The target is a bacterial HIT domain-containing protein.

Target sequence: MNSDFYCDSILSGRVPFVTIAESSGVLAFEHTQPTWEIHIVVIPKQHVRQLIEVQDAALFGEIFTLMSGIIMDRGFAETNYKIITNGGSYQSTQHLHFHLVSGKPLDPGNPAQSGEMMV

Starting nanobody, numbered sequentially along the chain: QVQLQESGGGLVQAGGSLRLSCAASGSISSRATYGWYRQAPGKEREFVAAISSSGRTNYADSVKGRFTISRDNAKNTVYLQMNSLKPEDTAVYYCAVVYYSGRIEYYWGQGTQVTVSS

Predicted complex (target, then binder):
């Protein structure tokens, strides 16, 4: 059974999270248990399982516009950032999500630092 | 496993204040996001406030400016300062956390009753 934590818990409001930015189709929130010093999760509000299943390219534009805005507003362009999305066996939650991270990994010897254990 | 215990509820007159506490025990990360929810009789549980490990906060519109969520990571405790209380704030208040220990785990406290009399 595929678990969709983002639909079932985050988008439903059933669990606590802190919103960083939001657009009509996209939500960015602070990871509920970050593995980087700065760890933001960015998701489409509609249920899209994987990167390769996006049918409307405008969704990618909306996602990356929101992330670019966060990068500029938070000053990450002057420091550092990575954008990570896991696919295939690396994807633990079957809802397309991106990790916008900055700073240092919090558990550098832990495989979750590659984003594959993200919720 | 994680256990959450709320305290600080009670009966208070409108305009008054209460401070709720949520003590977390067990294996818990200082990196977890905590929140407060409330449920009035006959209503669905609704979001009140959240605080992330970075200290950023979100509030429901109905409590913004009156309630303040805070945390003390050394004590594994989250607080909800409730000021300018209204009868509409009467509910059971629950704290909650999403915790990852190799799988997603959802923890809720048993709740503490807040009753605001007019």
């Amino acid at each position: 059974m595929n678990s969709d934590f983002y639909c079932d818990s985050i988008l439903s409001g059933r669990v606590p999270f802190v919103t960083i930015a939001e657009s009509s189709g996209v939500l960015a929130f602070e990871h509920t248990q970050p593995t980087w010093e700065i760890h933001i999760v960015v998701i489409p509000k509609q249920h899209v399982r994987q990167l390769i299943e996006v049918q409307d390219a405008a969704l990618f534009g909306e996602i990356f516009t929101l992330m670019s805005g966060i990068i500029m507003d938070r000053g990450f362009a002057e420091t550092n950032y990575k954008i990570i999305t896991n696919g295939g066996s690396y994807q633990s939650t079957q809802h397309l999500h991106f990790h916008l991270v900055s700073g240092k990994p919090l558990d550098p010897g832990n495989p979750a630092q590659s984003g594959e254990m993200m919720v | 496993q994680v256990q959450l215990q709320e305290s600080g509820g009670g009966l208070v007159q409108a305009g008054g204040s209460l401070r709720l506490s949520c003590a977390a025990s067990g294996s818990i990360s200082s990196r977890a996001t905590y929140g407060w929810y409330r449920q009035a009789p006959g209503k669905e549980r609704e979001f009140v406030a959240a605080i992330s490990s970075s200290g950023r906060t979100n509030y429901a519109d109905s409590v913004k400016g009156r309630f303040t969520i805070s945390r003390d990571n050394a004590k594994n405790t989250v607080y909800l300062q409730m000021n300018s209380l209204k009868p509409e704030d009467t509910a059971v208040y629950y704290c909650a956390v999403v915790y990852y220990s190799g799988r997603i785990e959802y923890y809720w406290g048993q709740g503490t009753q807040v009753t605001v009399s007019s």

All structures and binding effects here are predicted by computation, not measured.

## Variant 1: S52Y and A96K

The template, meaning the best design so far, is initially the starting nanobody. Its CDR2 residue S52 rests against target V18 and E30 and hydrogen-bonds to E30, while A96 in CDR3 only grazes target P16. Are S52Y and A96K together a predicted upgrade for binding?

Result: No, they are a large downgrade. No reliable binding pose emerges. Both swaps add bulk and may crowd the interface, but their effects cannot be separated.

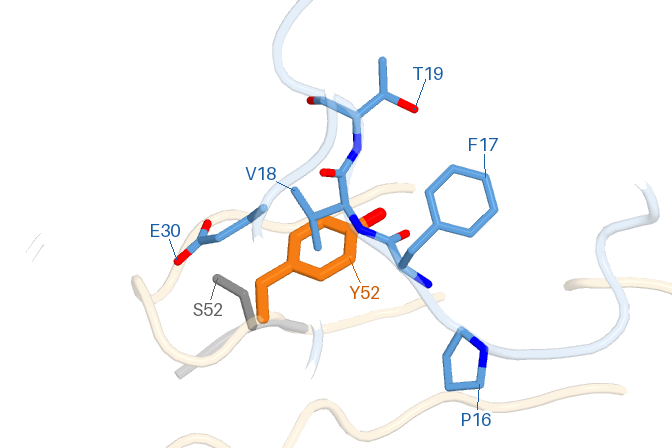
S52Y is overlaid on the template's pose near target V18 and E30, with the old side chain gray, the new one orange and target residues blue. In every panel, a dashed line is a polar contact in that particular model; only those that persist from model to model count as bonds in the text.

## Variant 2: S52A and Y99Q

Binder S52 offers its hydroxyl to target E30, and Y99 in CDR3 just brushes target Q33. Which direction does predicted binding move with S52A and Y99Q?

Result: Sharply downward. The complex cannot be modelled with confidence. Alanine lacks the hydroxyl and glutamine lacks the aromatic ring, and either loss could matter.

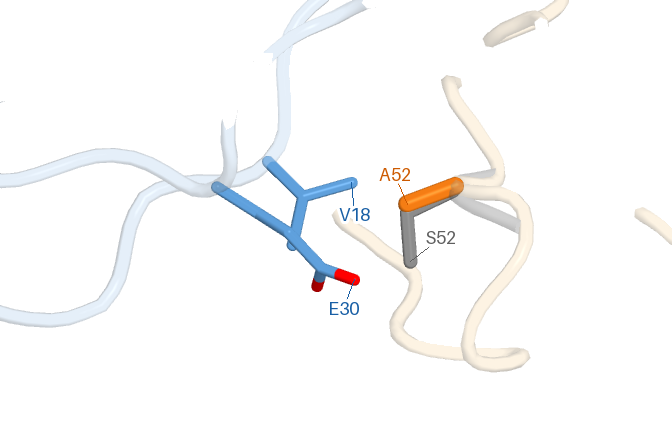
S52A is overlaid on the template's pose beside target V18 and E30.

## Variant 3: N58I

In CDR2, N58 lies against target V18 and hydrogen-bonds to target T19 and the F17 backbone. Is the N58I variant predicted to be the better binder here?

Result: No, it is predicted to be far worse, with no dependable pose. Isoleucine is similar in size, but its side chain cannot hydrogen-bond, which probably leaves the target's polar groups without a partner.

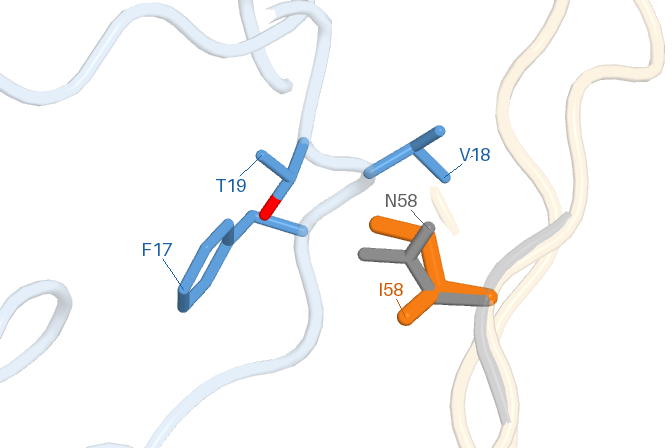
N58I is overlaid on the template's pose near target F17, V18 and T19.

## Variant 4: Y99W

Binder Y99 makes only glancing contact with target Q33. Is Y99W a predicted upgrade over the template?

Result: Yes, it's an upgrade. W99 now lies against Q33, probably because its broader ring system covers more of that loop residue. This variant becomes the template.

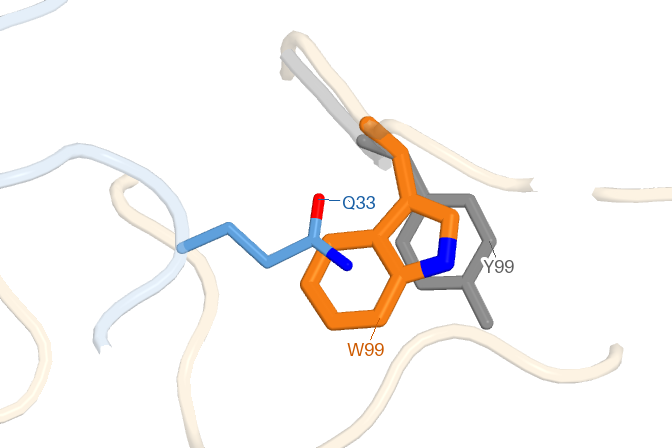
Y99W is shown with target Q33.

## Variant 5: T33V

In CDR1, T33 nestles against target P16, F17 and T32 and shares a backbone-to-backbone hydrogen bond with T32. Which direction does predicted binding move with T33V?

Result: Steeply downward, and the pose becomes uncertain. Valine keeps threonine's shape but replaces its hydroxyl with a methyl, so polarity seems to matter here. The template's hydrogen bond uses only backbone atoms, so it does not directly explain the loss.

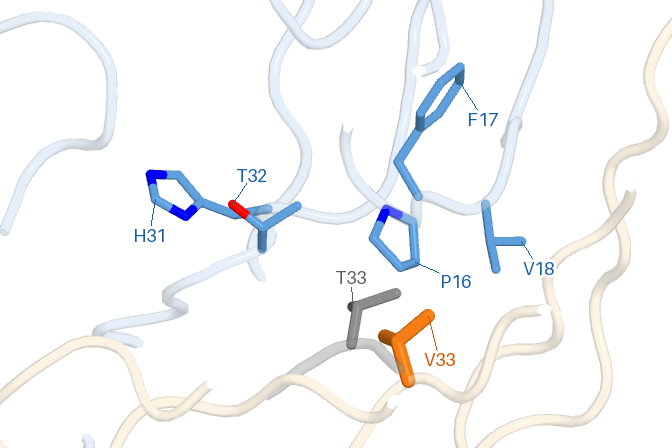
T33V is shown among target P16, F17, V18, H31 and T32.

## Variant 6: A32P

Binder A32, in CDR1, has only a faint contact with target T32. Is the A32P variant predicted to be the better binder?

Result: No, it is predicted to be much worse and has no trustworthy placement on the target. Proline restricts the backbone and removes its NH group, which may disturb the neighbouring binder T33.

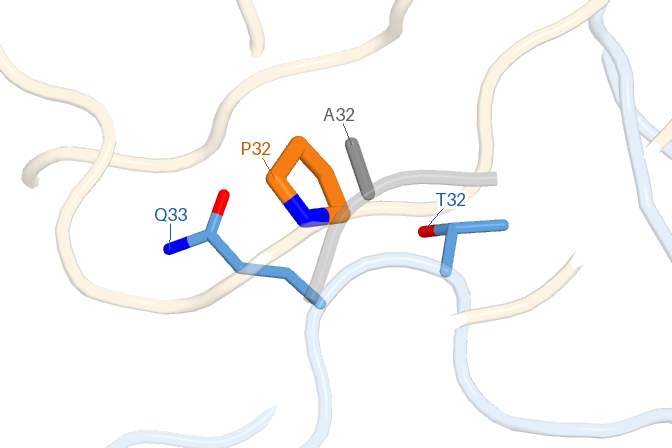
A32P is shown near target T32 and Q33.

## Variant 7: T57A and E105R

In CDR2, T57 skims target V18, while E105 in CDR3 has no lasting contact with the target. Are T57A and E105R together a predicted upgrade?

Result: Yes, they are an upgrade, and both enter the template alongside W99. A57 still only skims V18, R105 finds no stable partner, and binder N58 loses its hydrogen bond to the target F17 backbone. The contacts do not explain the gain, and neither swap can be credited alone.

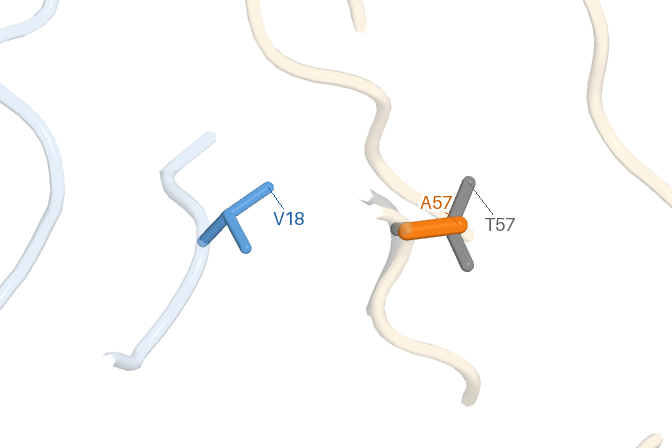
T57A is shown beside target V18.

## Variant 8: W99Q and Y106L

Binder W99 leans on target Q33. Also in CDR3, Y106 lies against target F5, R14 and V15 and hydrogen-bonds to target S9. Which direction does predicted binding move with W99Q and Y106L?

Result: Far downward. Q99 hardly reaches Q33, and L106 keeps only V15. Binder V98 and Y100 gain contacts with target P16 and Q33, respectively. However, V98 loses target F5, binder T33 loses target F17, and binder N58 loses its bond to target T19. Removing two aromatic rings probably loosens the wider interface, though each swap's share is unknown.

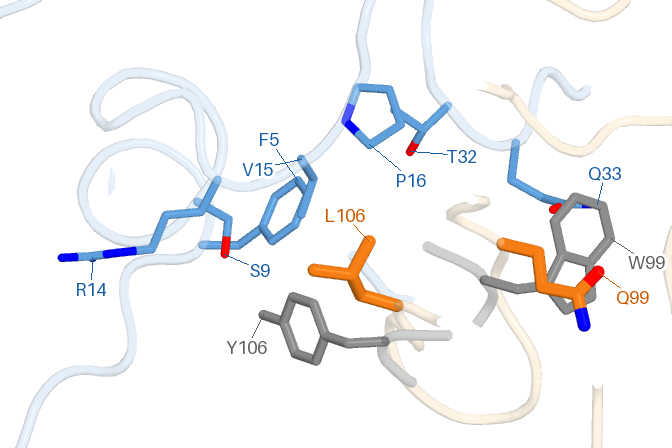
W99Q and Y106L are shown with target F5, S9, R14, V15 and Q33.

## Variant 9: A50L

In CDR2, A50 sits against target P16. Is the A50L variant predicted to be the better binder?

Result: No, it is predicted to be far worse, and no convincing complex forms. Alanine already reaches the proline, so leucine probably has too little room.

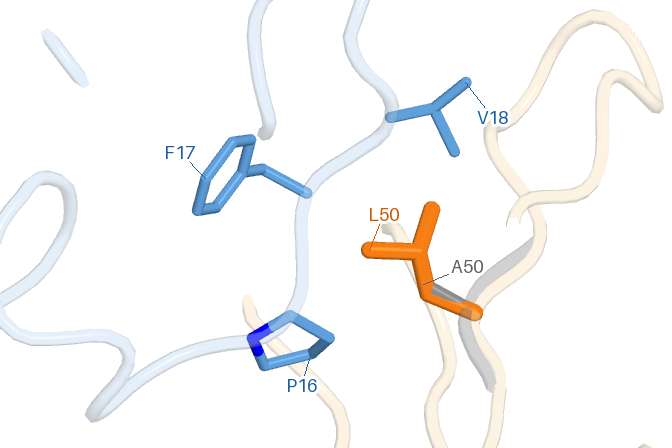
A50L is overlaid on the template's pose near target P16, F17 and V18.

## Variant 10: S52N

Binder S52 still touches target V18 and hydrogen-bonds to target E30. Is S52N a predicted upgrade over the template?

Result: No, it's a large downgrade, with no reliable pose. Asparagine can donate hydrogen bonds but is longer than serine. Together with the tyrosine and alanine variants, this suggests that the site needs both small size and a well-placed hydroxyl.

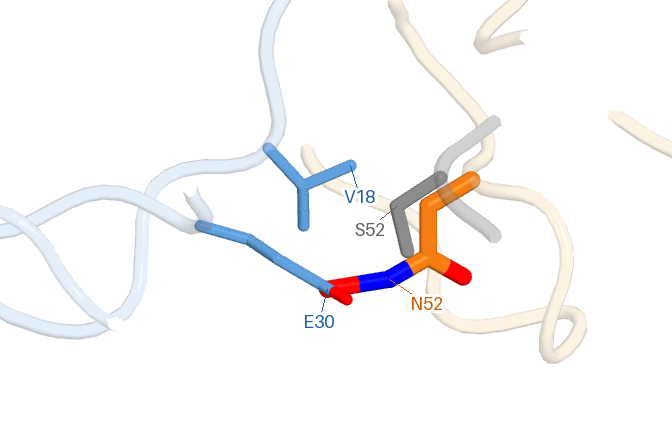
S52N is shown beside target V18 and E30.

## Variant 11: N58L

Binder N58 now touches target V18 and hydrogen-bonds only to target T19. Which direction does predicted binding move with N58L?

Result: Strongly downward, leaving the pose unresolved. Leucine resembles asparagine in outline but lacks its amide, so the remaining bond to T19 is the likely loss.

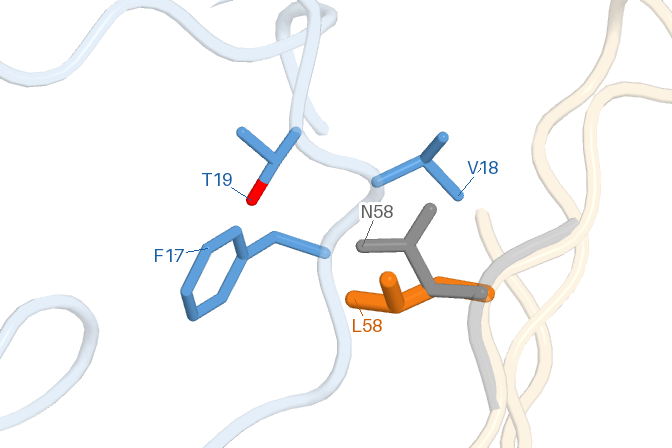
N58L is overlaid on the template's pose near target F17, V18 and T19.

## Variant 12: I51P

In CDR2, I51 makes marginal contact with target V18. Is the I51P variant predicted to be the better binder?

Result: No, it is predicted to be much worse and cannot be placed confidently. So light a contact explains little. Isoleucine here typically points into a nanobody's core, and proline may distort the strand carrying binder A50 and S52.

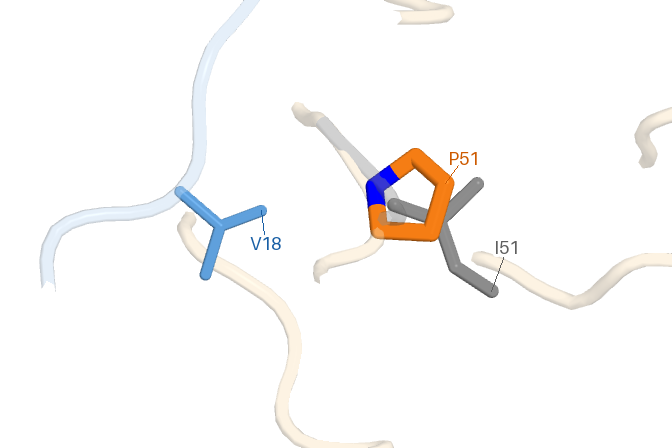
I51P is overlaid on the template's pose near target V18.

## Variant 13: T33V and R56N

Binder T33 touches target P16, F17 and T32. In CDR2, R56 forms a salt bridge with target E30 but also lies near the positively charged target R74. Are T33V and R56N together a predicted upgrade?

Result: No, they are a large downgrade, without a dependable pose. Asparagine would remove both the repulsion and the salt bridge. Since T33V alone caused a large drop in an earlier template, the effect of R56N remains open.

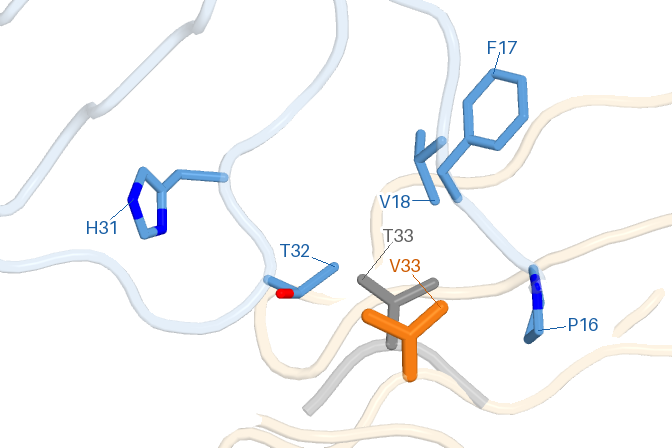
T33V is shown with target P16, F17, V18, H31 and T32.

## Variant 14: N58I

This swap returns in a template carrying A57, W99 and R105, where N58 touches target V18 and hydrogen-bonds to target T19. Which direction does predicted binding move with N58I now?

Result: Sharply downward again, with no credible pose. The same response in two backgrounds supports the idea that hydrophobic contact cannot replace the amide.

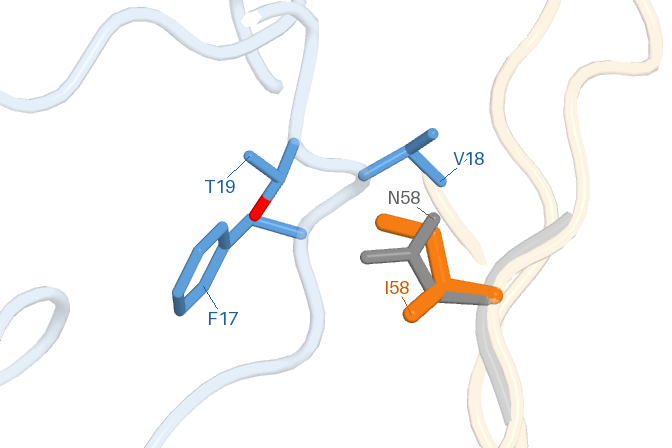
N58I is overlaid on the template's pose beside target F17, V18 and T19.

## Variant 15: I51V and A57E

Binder I51 and A57 both lightly brush target V18. Is the variant with I51V and A57E predicted to be the better binder?

Result: No, it is predicted to be far worse, and its placement is uncertain. Valine may support CDR2 less well, or glutamate may sit poorly near the hydrophobic V18. These faint contacts cannot settle which.

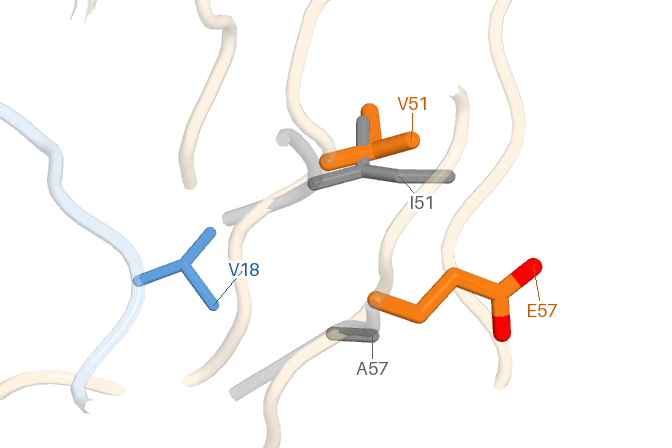
I51V and A57E are shown near target V18.

## Variant 16: I51V and N58T

Binder I51 grazes target V18, while N58 rests on it and hydrogen-bonds to target T19. Are I51V and N58T together a predicted upgrade?

Result: No, they are a large downgrade, and no reliable complex emerges. Threonine is polar but may be too short to replace asparagine's amide. I51V could also contribute.

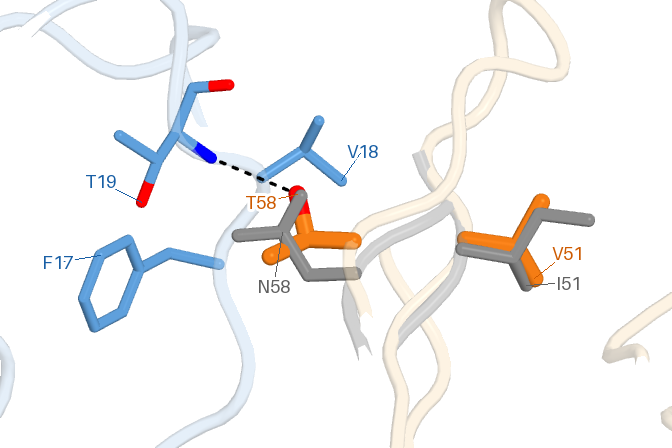
I51V and N58T are shown with target F17, V18 and T19.

## Variant 17: S52A and W99Q

Binder S52 touches target V18 and hydrogen-bonds to target E30, while W99 covers target Q33. Which direction does predicted binding move with S52A and W99Q?

Result: Far downward. A52 still touches V18 and E30 but loses the hydrogen bond, and Q99 only brushes Q33. Binder T33 gains hydrogen bonds to the target T32 backbone and gives up target F17, which binder A50 now touches. These gains apparently cannot offset the combined loss of hydroxyl and ring.

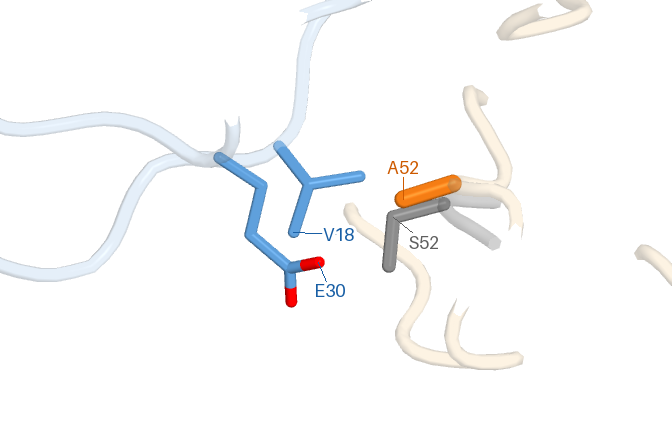
S52A is shown with target V18 and E30.

## The final design

The best design overall is variant 7, carrying T57A, Y99W and E105R. It is predicted to bind far better than the starting nanobody, and its modelled interface is moderately confident.

Final sequence: QVQLQESGGGLVQAGGSLRLSCAASGSISSRATYGWYRQAPGKEREFVAAISSSGRANYADSVKGRFTISRDNAKNTVYLQMNSLKPEDTAVYYCAVVWYSGRIRYYWGQGTQVTVSS

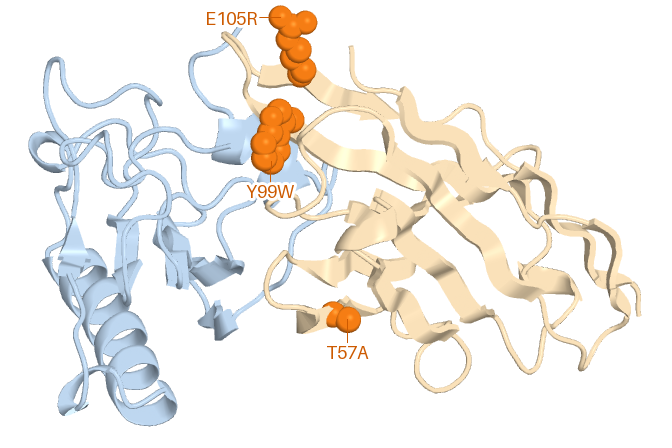
The final complex has the target in pale blue, the binder in pale orange and the changed side chains as orange spheres.

## What this target wants

Along the target loop from P16 to T19 and at nearby E30 and T32, the predictions favor compact, precisely placed side chains. Binder A50 stays small against P16, and T33 keeps its hydroxyl beside P16 and T32. S52 offers a short hydrogen-bond donor to E30, and N58 offers an amide to T19.

In CDR3, the predictions favor large aromatic residues: tryptophan at 99 against target Q33 and, less certainly, tyrosine at 106 across target F5, R14 and V15, with its hydrogen bond to S9. A57 and R105 are supported only as a pair.

Other modelled contacts were never tested alone. Binder R31 and R56 form salt bridges with target D107 and E30, respectively, and S54 also bonds to E30. Framework Y37 hydrogen-bonds to the target G13 and V15 backbone, Y100 meets target Q33 and M117, and V98 and I104 lie against target F5.

The predictions argue against extra bulk at binder positions 50 and 52, purely hydrophobic replacements at 33 and 58, and proline at 32 or 51, even though those last two positions hardly contact the target.